The target, host nuclease inhibitor GamL: MNAYRAYDAIEERKWAEQSLTEEKQKWIEDRAKEVFASLPEDPYAALRQSASFRAFPYEGLRSDKAGEVYNDLRTAIAYAQAEYDWDHRTGCPF

The starting antibody Fv: VH: QVQLQESGPGLVKPSETLSLTCTVSGGSILTSYVYWTWIRQSPGKGLEWIGHIYPRRPTYYNPSLKSRLTISIDTSKTQFSLKLSSVTAADTAIYYCVRGLRILGLDIWGQGTMVTVSS VL: DIQMTQSPSSLSASVGDRVTITCQASQDIDDDLNWYQQKPGKAPKLLIYDATSLYTGVPSRFSGSGSGTDFTFTISSLQPEDIATYFCQHYDRSSSAFGGGTKVEIK

This is the structural model for those sequences.
Amino acid sequence: MNAYRAYDAIEERKWAEQSLTEEKQKWIEDRAKEVFASLPEDPYAALRQSASFRAFPYEGLRSDKAGEVYNDLRTAIAYAQAEYDWDHRTGCPF
Amino acid sequence: QVQLQESGPGLVKPSETLSLTCTVSGGSILTSYVYWTWIRQSPGKGLEWIGHIYPRRPTYYNPSLKSRLTISIDTSKTQFSLKLSSVTAADTAIYYCVRGLRILGLDIWGQGTMVTVSS
Amino acid sequence: DIQMTQSPSSLSASVGDRVTITCQASQDIDDDLNWYQQKPGKAPKLLIYDATSLYTGVPSRFSGSGSGTDFTFTISSLQPEDIATYFCQHYDRSSSAFGGGTKVEIK
């Protein structure tokens, strides 16, 4: 095996790794948008089916403060789930 | 409840460096799904994106300002900052620091600080 | 670089009127466009993200539509508290650009 062939193999691997990284990033962003859209739009909606909410509806969940904190949570869940789905994806070529 | 507050001098002489700091409270500055943004607004020009920084990722700058601009994070003080060198009267504006939430956009804004460039 | 052309620059309307503001992107930006409201002396507030989705707590009289290069922001029935300047914003990972703004006043 000569140095020229080893150099070509290194360059090919760099291109493949960069393409996979960009493909993963795009996939993650698209999937996170899907998960985000599927989650409850506000904290009141998110908890309305819980036993605690049915016993005592917490109207404080409609506040702007609760909404802002929930936006953080909703976004965090979306990206965590998208990463999980990437690692466990069906039919992924990698 | 994340809150942002700009601080820095309100008056800067031409050719000097404008330096502003944004103090972040009520949240982590290294949260991976947020980014930290500087926006400015002049009376005649509306809103202009200066740049933004992702935690542990590259910083991105408005091309028109890039040669004079540095944005950085100080995790020990929970702050991010703006340095704009060689200022002119055209840099006179209200400067906002803003949290971007990836997907939702610029959802939490500081109150803004007026910076005047004058002799 | 992507530039946003927003029109009109100002408008006057009566309470109850339908108000329409447009933004045009210099190239296809899919749905990567947000709308903001800024009242005098205040920082902007996010109203609509991804062209059509309402931010939390935003009244349903506000709406957005469009994709690609042409985007529309609508207030279905103008209220006195809607006096503000409205901005569109294109965003992506590496850049952002705002429209020039539309000042909305009550007749």

Residues are numbered sequentially along each chain. Antibody residues are marked heavy or light, and unmarked ones belong to GamL. All structures and binding outcomes here were computed, and none was measured.

The site lay on two helical stretches of GamL, from Q25 to F36 and from D64 to Y79. At the start, heavy Y33, I103 and L104 and light Y49 covered a patch that included the target's aromatic F36 and Y79. Around it, heavy R99 formed a salt bridge with D72, heavy R102 with E29, and light D31, D32 and D50 with K33. Each design was compared with the baseline, the best one so far.

Heavy R57→G + light D31→T gave a better predicted binder and became the baseline. Neither residue at heavy 57, in CDR-H2, held a contact with GamL. The CDR-L1 swap gave up a salt bridge to K33, though light D32 and D50 kept theirs. These contacts did not explain the gain.

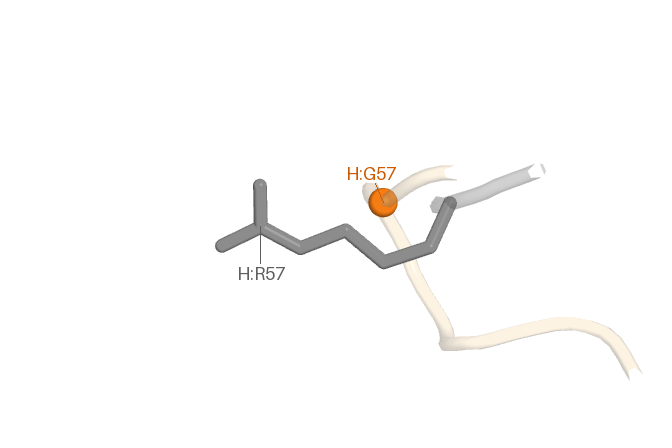
Heavy R57→G, with no target residue near enough to draw; close-ups show old side chains in gray, new ones in orange and target residues in blue. Only one of the repeated predictions is pictured each time, with dashes for its possible hydrogen bonds; the text goes by what most predictions agree on, which may be fewer bonds.

The predicted effect of heavy Y35→S was positive, and the swap was kept. This CDR-H1 position had no lasting contact before or after, but the antibody shifted on the target. Heavy R102 traded its salt bridge with E29 for one with D30, coming near the like charge of K33, while heavy Y33 left D72 and heavy L101 left N71. Removing a bulky ring may have let the loops settle differently.

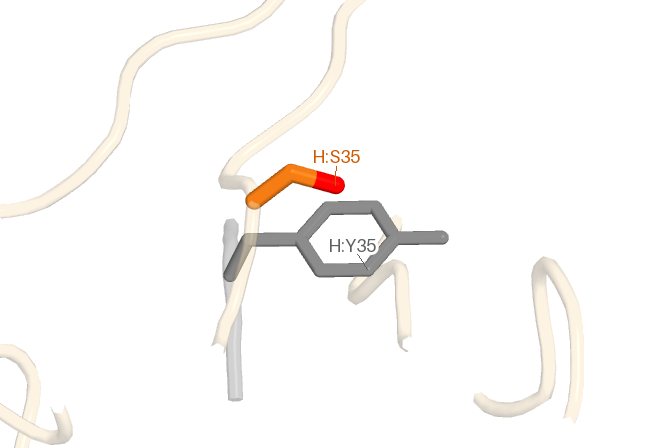
Heavy Y35→S, with no target residue in range.

Heavy P58→R + heavy L101→N improved predicted binding, and both were carried forward. Neither old residue had been engaging GamL. The CDR-H2 arginine now made a salt bridge with E22, and the CDR-H3 asparagine grazed T75. Heavy Y33 and R102 gained hydrogen bonds to the backbones of A76 and E29, respectively, while heavy L104 came away from N71. The new polar contacts may have helped, but neither swap could be credited alone.

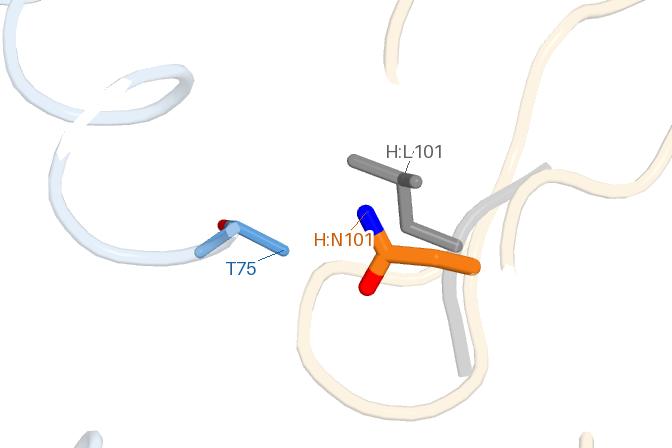
Heavy L101→N beside target T75.

Heavy T31→I + heavy V34→I + heavy P55→A + light Y91→L made a better predicted binder, which became the baseline. None of these positions, in CDR-H1, CDR-H2 and CDR-L3, consistently touched GamL in either form. Elsewhere, heavy L104 returned to N71, light T56 settled against D64, and heavy Q1 lost a hydrogen bond to K65. The benefit was presumably indirect, perhaps through how the contacting loops were supported.

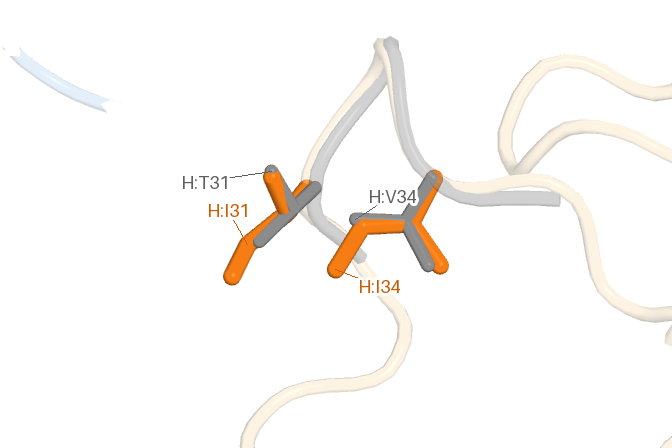
Heavy T31→I and heavy V34→I, with no target residue close enough to show.

Light Y55→M left predicted binding about the same, so the baseline stood. This CDR-L2 tyrosine had started out hydrogen-bonded to N71, but by now it only brushed that residue, as did the methionine. There was apparently little to lose with the ring and hydroxyl.

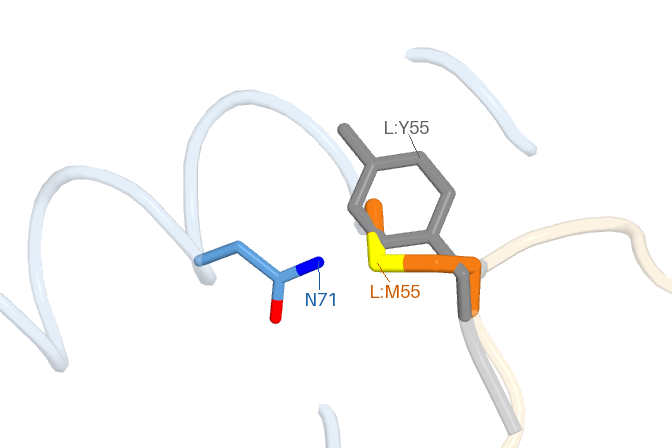
Light Y55→M beside target N71.

Heavy L104→F + light R93→N was a poorer predicted binder and was dropped. The phenylalanine lay against F36 and N71, as the leucine had. In the baseline, light R93 of CDR-L3 rested along Q25 and E29, hydrogen-bonding to the first and forming a salt bridge with the second; the short, neutral asparagine kept only the packing against E29. Heavy R102 also lost its bonds to D30 and the E29 backbone, and heavy I103 left A32. Either the missing arginine or extra bulk in CDR-H3 could have been responsible.

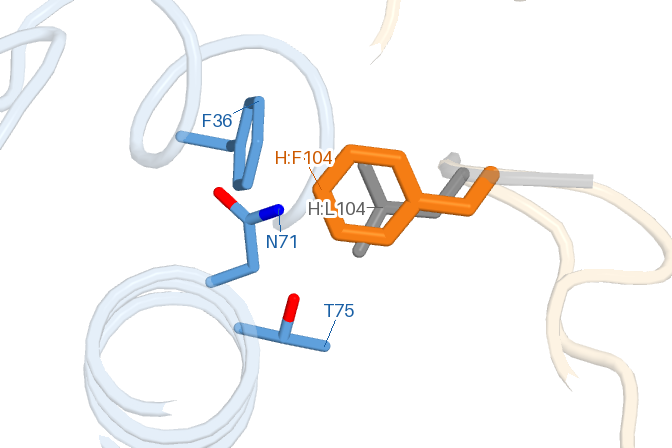
Heavy L104→F with target F36, N71 and T75.

For heavy Y33→K, the predicted effect was strongly negative, and the tyrosine stayed. It had lain across T75, A76 and Y79 and hydrogen-bonded to the backbone of A76, whereas lysine reached only Y79. Light T56 also lost its packing with D64, and light R93 its packing with E29. As a lone swap, this tied the loss to heavy 33, where a thin, charged chain probably could not replace a broad ring tipped with a hydroxyl.

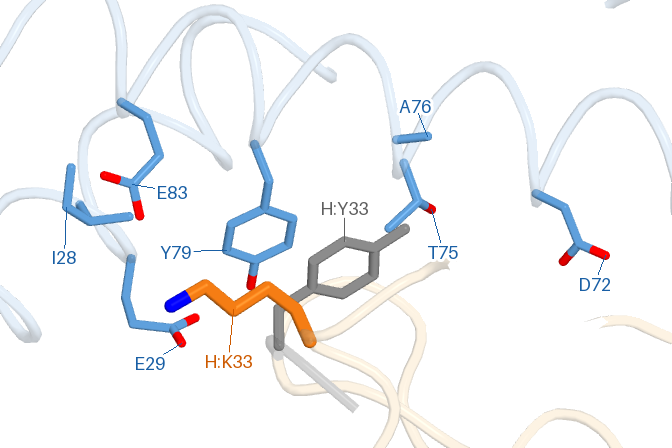
Heavy Y33→K among target residues including T75, A76 and Y79.

Light Y49→W + light R93→G weakened predicted binding and was set aside. Tryptophan preserved the framework tyrosine's contact with F36, but glycine, having no side chain, gave up all the arginine's contacts with Q25 and E29. That loss seemed the likelier cause, although a cost from the larger ring could not be excluded.

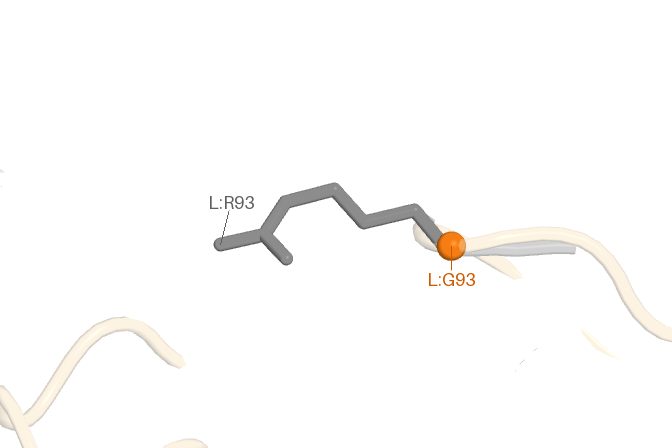
Light R93→G, with the old binder laid onto the new pose and no target residue near enough to draw.

Heavy R99→Q + heavy I103→V + light Y55→D + light R93→Q produced a poorer predicted binder, and none was kept. The neutral glutamines lost the salt bridges to D72 and E29, and light Q93 also let go of Q25. Valine, a carbon smaller than isoleucine, still met F36 and Y79 but no longer reached A32 or K33. Light D55 merely skimmed N71, like the tyrosine. Lost charge pairing and thinner packing may both have contributed.

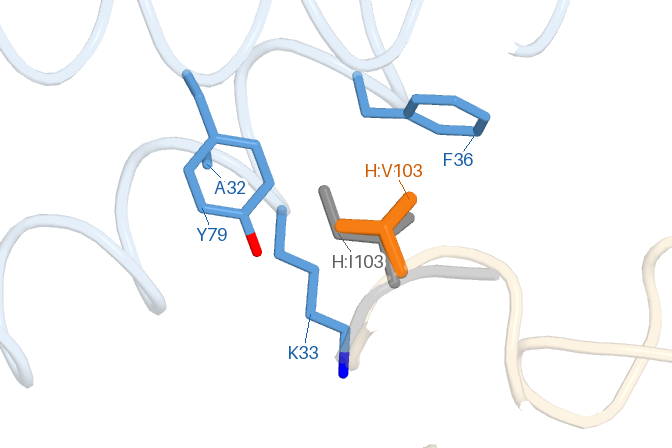
Heavy I103→V with target A32, K33, F36 and Y79.

Heavy Y33→M + heavy R102→K + heavy I103→V + light Y49→W was a far poorer predicted binder and was discarded. The antibody could not be placed reliably on GamL, so no new contacts could be read. The old residues had engaged both helical stretches, from E29 to F36 and from T75 to Y79. Disturbing both together may have left too little to hold the antibody in position.

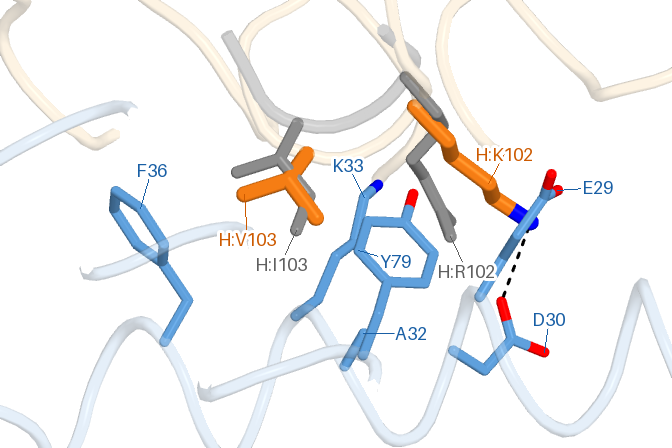
Heavy R102→K and heavy I103→V with target E29, D30, A32, K33, F36 and Y79.

With heavy Y33→L + heavy L104→H + light T31→D + light D50→Q, predicted binding fell steeply, and the baseline held. Heavy L33 kept Y79 but met Q25 and I28 in place of T75 and A76, with no hydroxyl for the backbone bond. Heavy H104 kept F36 and lost N71. In the baseline, K33 had a hydrogen bond with light T31 and a salt bridge with light D50, and both faded to glancing contacts. The earlier lysine swap made heavy 33 a suspect, but the others could have shared the cost.

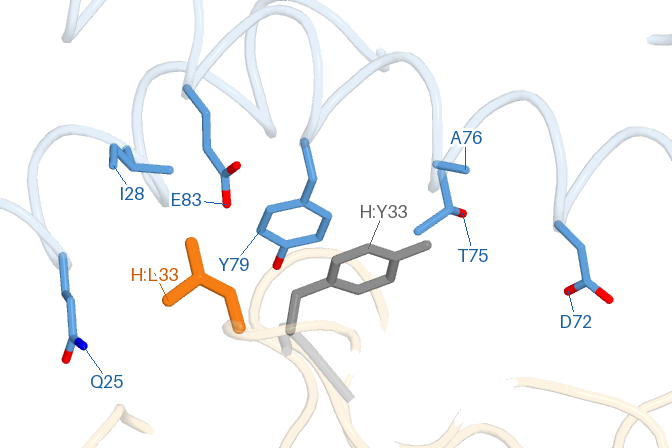
Heavy Y33→L among target residues including Q25, I28, T75, A76 and Y79.

Heavy L104→Y + light T56→Y had a negative predicted effect and was not adopted. Heavy Y104 retained F36 and N71 and added a hydrogen bond to N71, while light Y56 stayed against D64 and G67 but lost the threonine's bond to N71. Heavy I103 slipped off A32 and K33. It had also left A32 in the design with heavy F104, suggesting that a large ring here may crowd its neighbor.

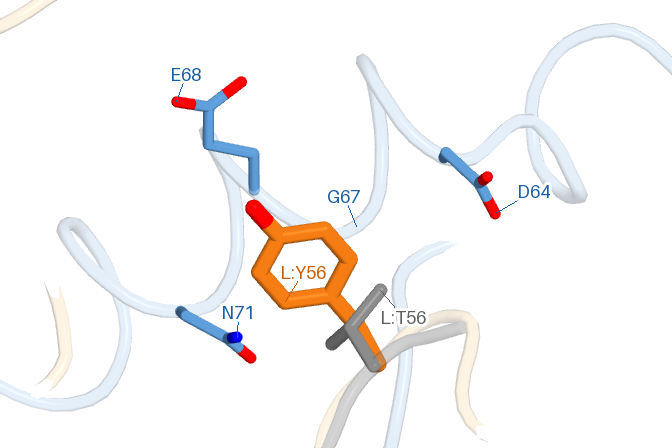
Light T56→Y with target D64, G67, E68 and N71.

Heavy R58→F + heavy I103→L was about neutral for predicted binding, leaving the baseline in place. The arginine's salt bridge to E22 had not persisted in the baseline, and phenylalanine only grazed T21 and Q25. Leucine covered A32, K33, F36 and Y79 just as isoleucine had, while heavy R102 moved its salt bridge from D30 to E29. An aliphatic side chain of equal size seemed to serve as well at heavy 103.

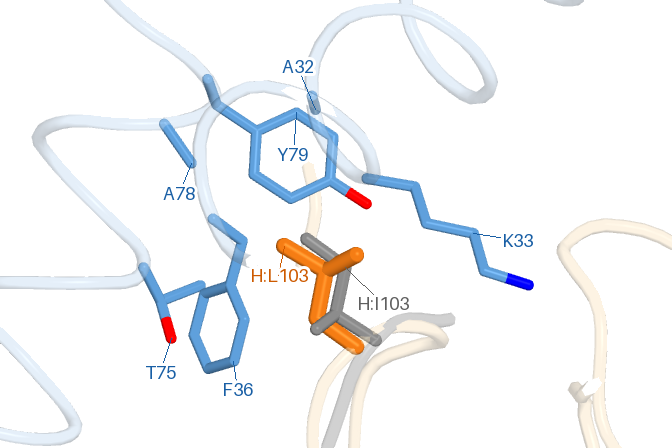
Heavy I103→L among target residues including A32, K33, F36 and Y79.

Heavy Y33→R + light Y49→R yielded a poorer predicted binder and was dropped. Heavy R33 kept Y79 and found a hydrogen bond to Q25 and salt bridges to E29 and E83, but gave up T75 and A76. Light R49 still lay against F36, yet brought its positive charge near R74. The new salt bridges apparently did not make up for that repulsion, the lost tyrosine contacts, or both.

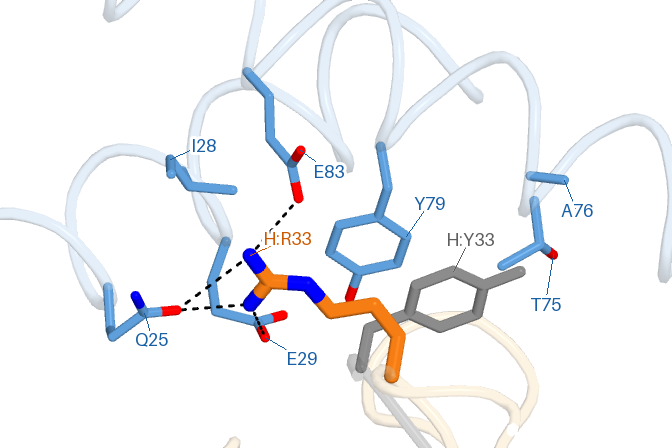
Heavy Y33→R among target residues including Q25, E29, Y79 and E83.

Light D50→S + light Y55→Q made little difference to predicted binding and was not carried forward. Serine reduced the salt bridge with K33 to a faint touch, and glutamine remained as marginal at N71 as tyrosine. K33 gained packing from heavy R102 and a hydrogen bond with the backbone of light T31, and it still had light D32. Those partners may have covered the loss.

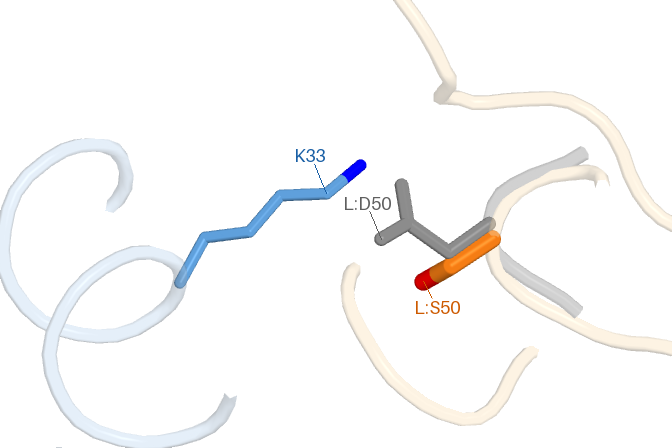
Light D50→S beside target K33.

The predicted effect of heavy L104→I + light Y49→G was negative, so the baseline remained. Isoleucine held the leucine's contacts with F36 and N71, whereas glycine removed the ring that had rested on F36. Light T56 also exchanged D64 for E68 and lost its hydrogen bond to N71. The contacts pointed toward the light-chain swap.

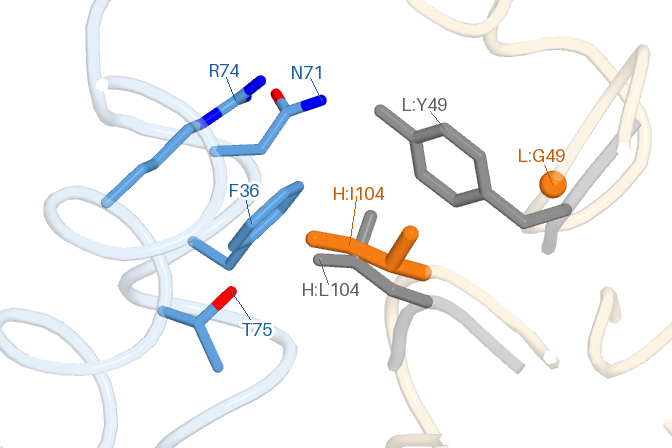
Heavy L104→I and light Y49→G with target F36, N71, R74 and T75.

Heavy L104→I alone gave about the same predicted binding as the baseline and did not replace it. The side chain again met F36 and N71. This placed the previous loss with light Y49→G, at least alongside the isoleucine, plausibly because it left F36 less well covered.

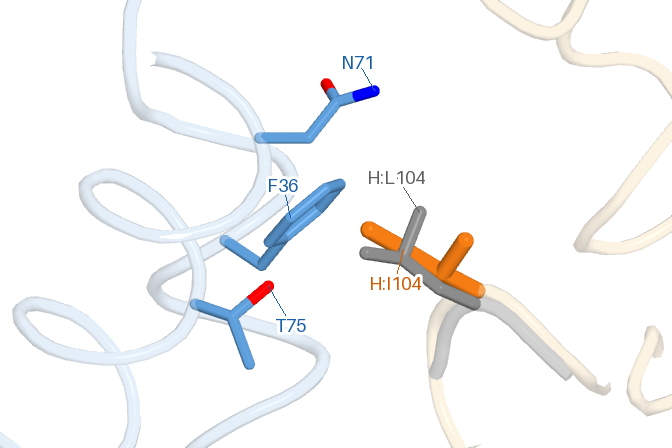
Heavy L104→I with target F36, N71 and T75.

The best design overall was therefore the fourth, carrying heavy T31→I + V34→I + Y35→S + P55→A + R57→G + P58→R + L101→N and light D31→T + Y91→L. It was a far better predicted binder than the start, with an interface modelled at moderate confidence.

Its sequence: VH: QVQLQESGPGLVKPSETLSLTCTVSGGSILISYISWTWIRQSPGKGLEWIGHIYARGRTYYNPSLKSRLTISIDTSKTQFSLKLSSVTAADTAIYYCVRGNRILGLDIWGQGTMVTVSS VL: DIQMTQSPSSLSASVGDRVTITCQASQDIDTDLNWYQQKPGKAPKLLIYDATSLYTGVPSRFSGSGSGTDFTFTISSLQPEDIATYFCQHLDRSSSAFGGGTKVEIK

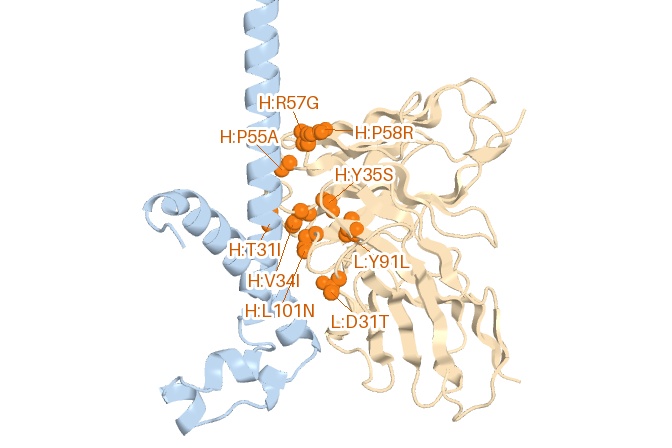
The whole final complex, with GamL in pale blue, the antibody in pale orange and side chains that differ from the start as orange spheres.

Taken together, the predictions favored a nonpolar core over F36 and Y79, edged with polar partners. The clearest preference was for tyrosine at heavy 33, spanning T75, A76 and Y79 and bonding to the target backbone. Isoleucine or leucine suited heavy 103 and 104, and light 49 appeared to need a substantial side chain, such as tyrosine, against F36. On evidence from combined swaps only, the predictions also favored arginines at light 93 and heavy 99 and 102, facing E29, D72 and D30, and a small hydrogen-bonding residue at light 56 for N71. Light 50 and 55 and heavy 58 tolerated the neutral replacements tried.

The changes to avoid, by these predictions, were replacing heavy Y33 or stripping light Y49 to glycine and, less certainly, removing light R93, shrinking heavy 103, putting a ring at heavy 104 or placing positive charge beside R74. The predicted gains came from keeping the core residues and changing the loop positions around them, most of which had little direct contact with GamL.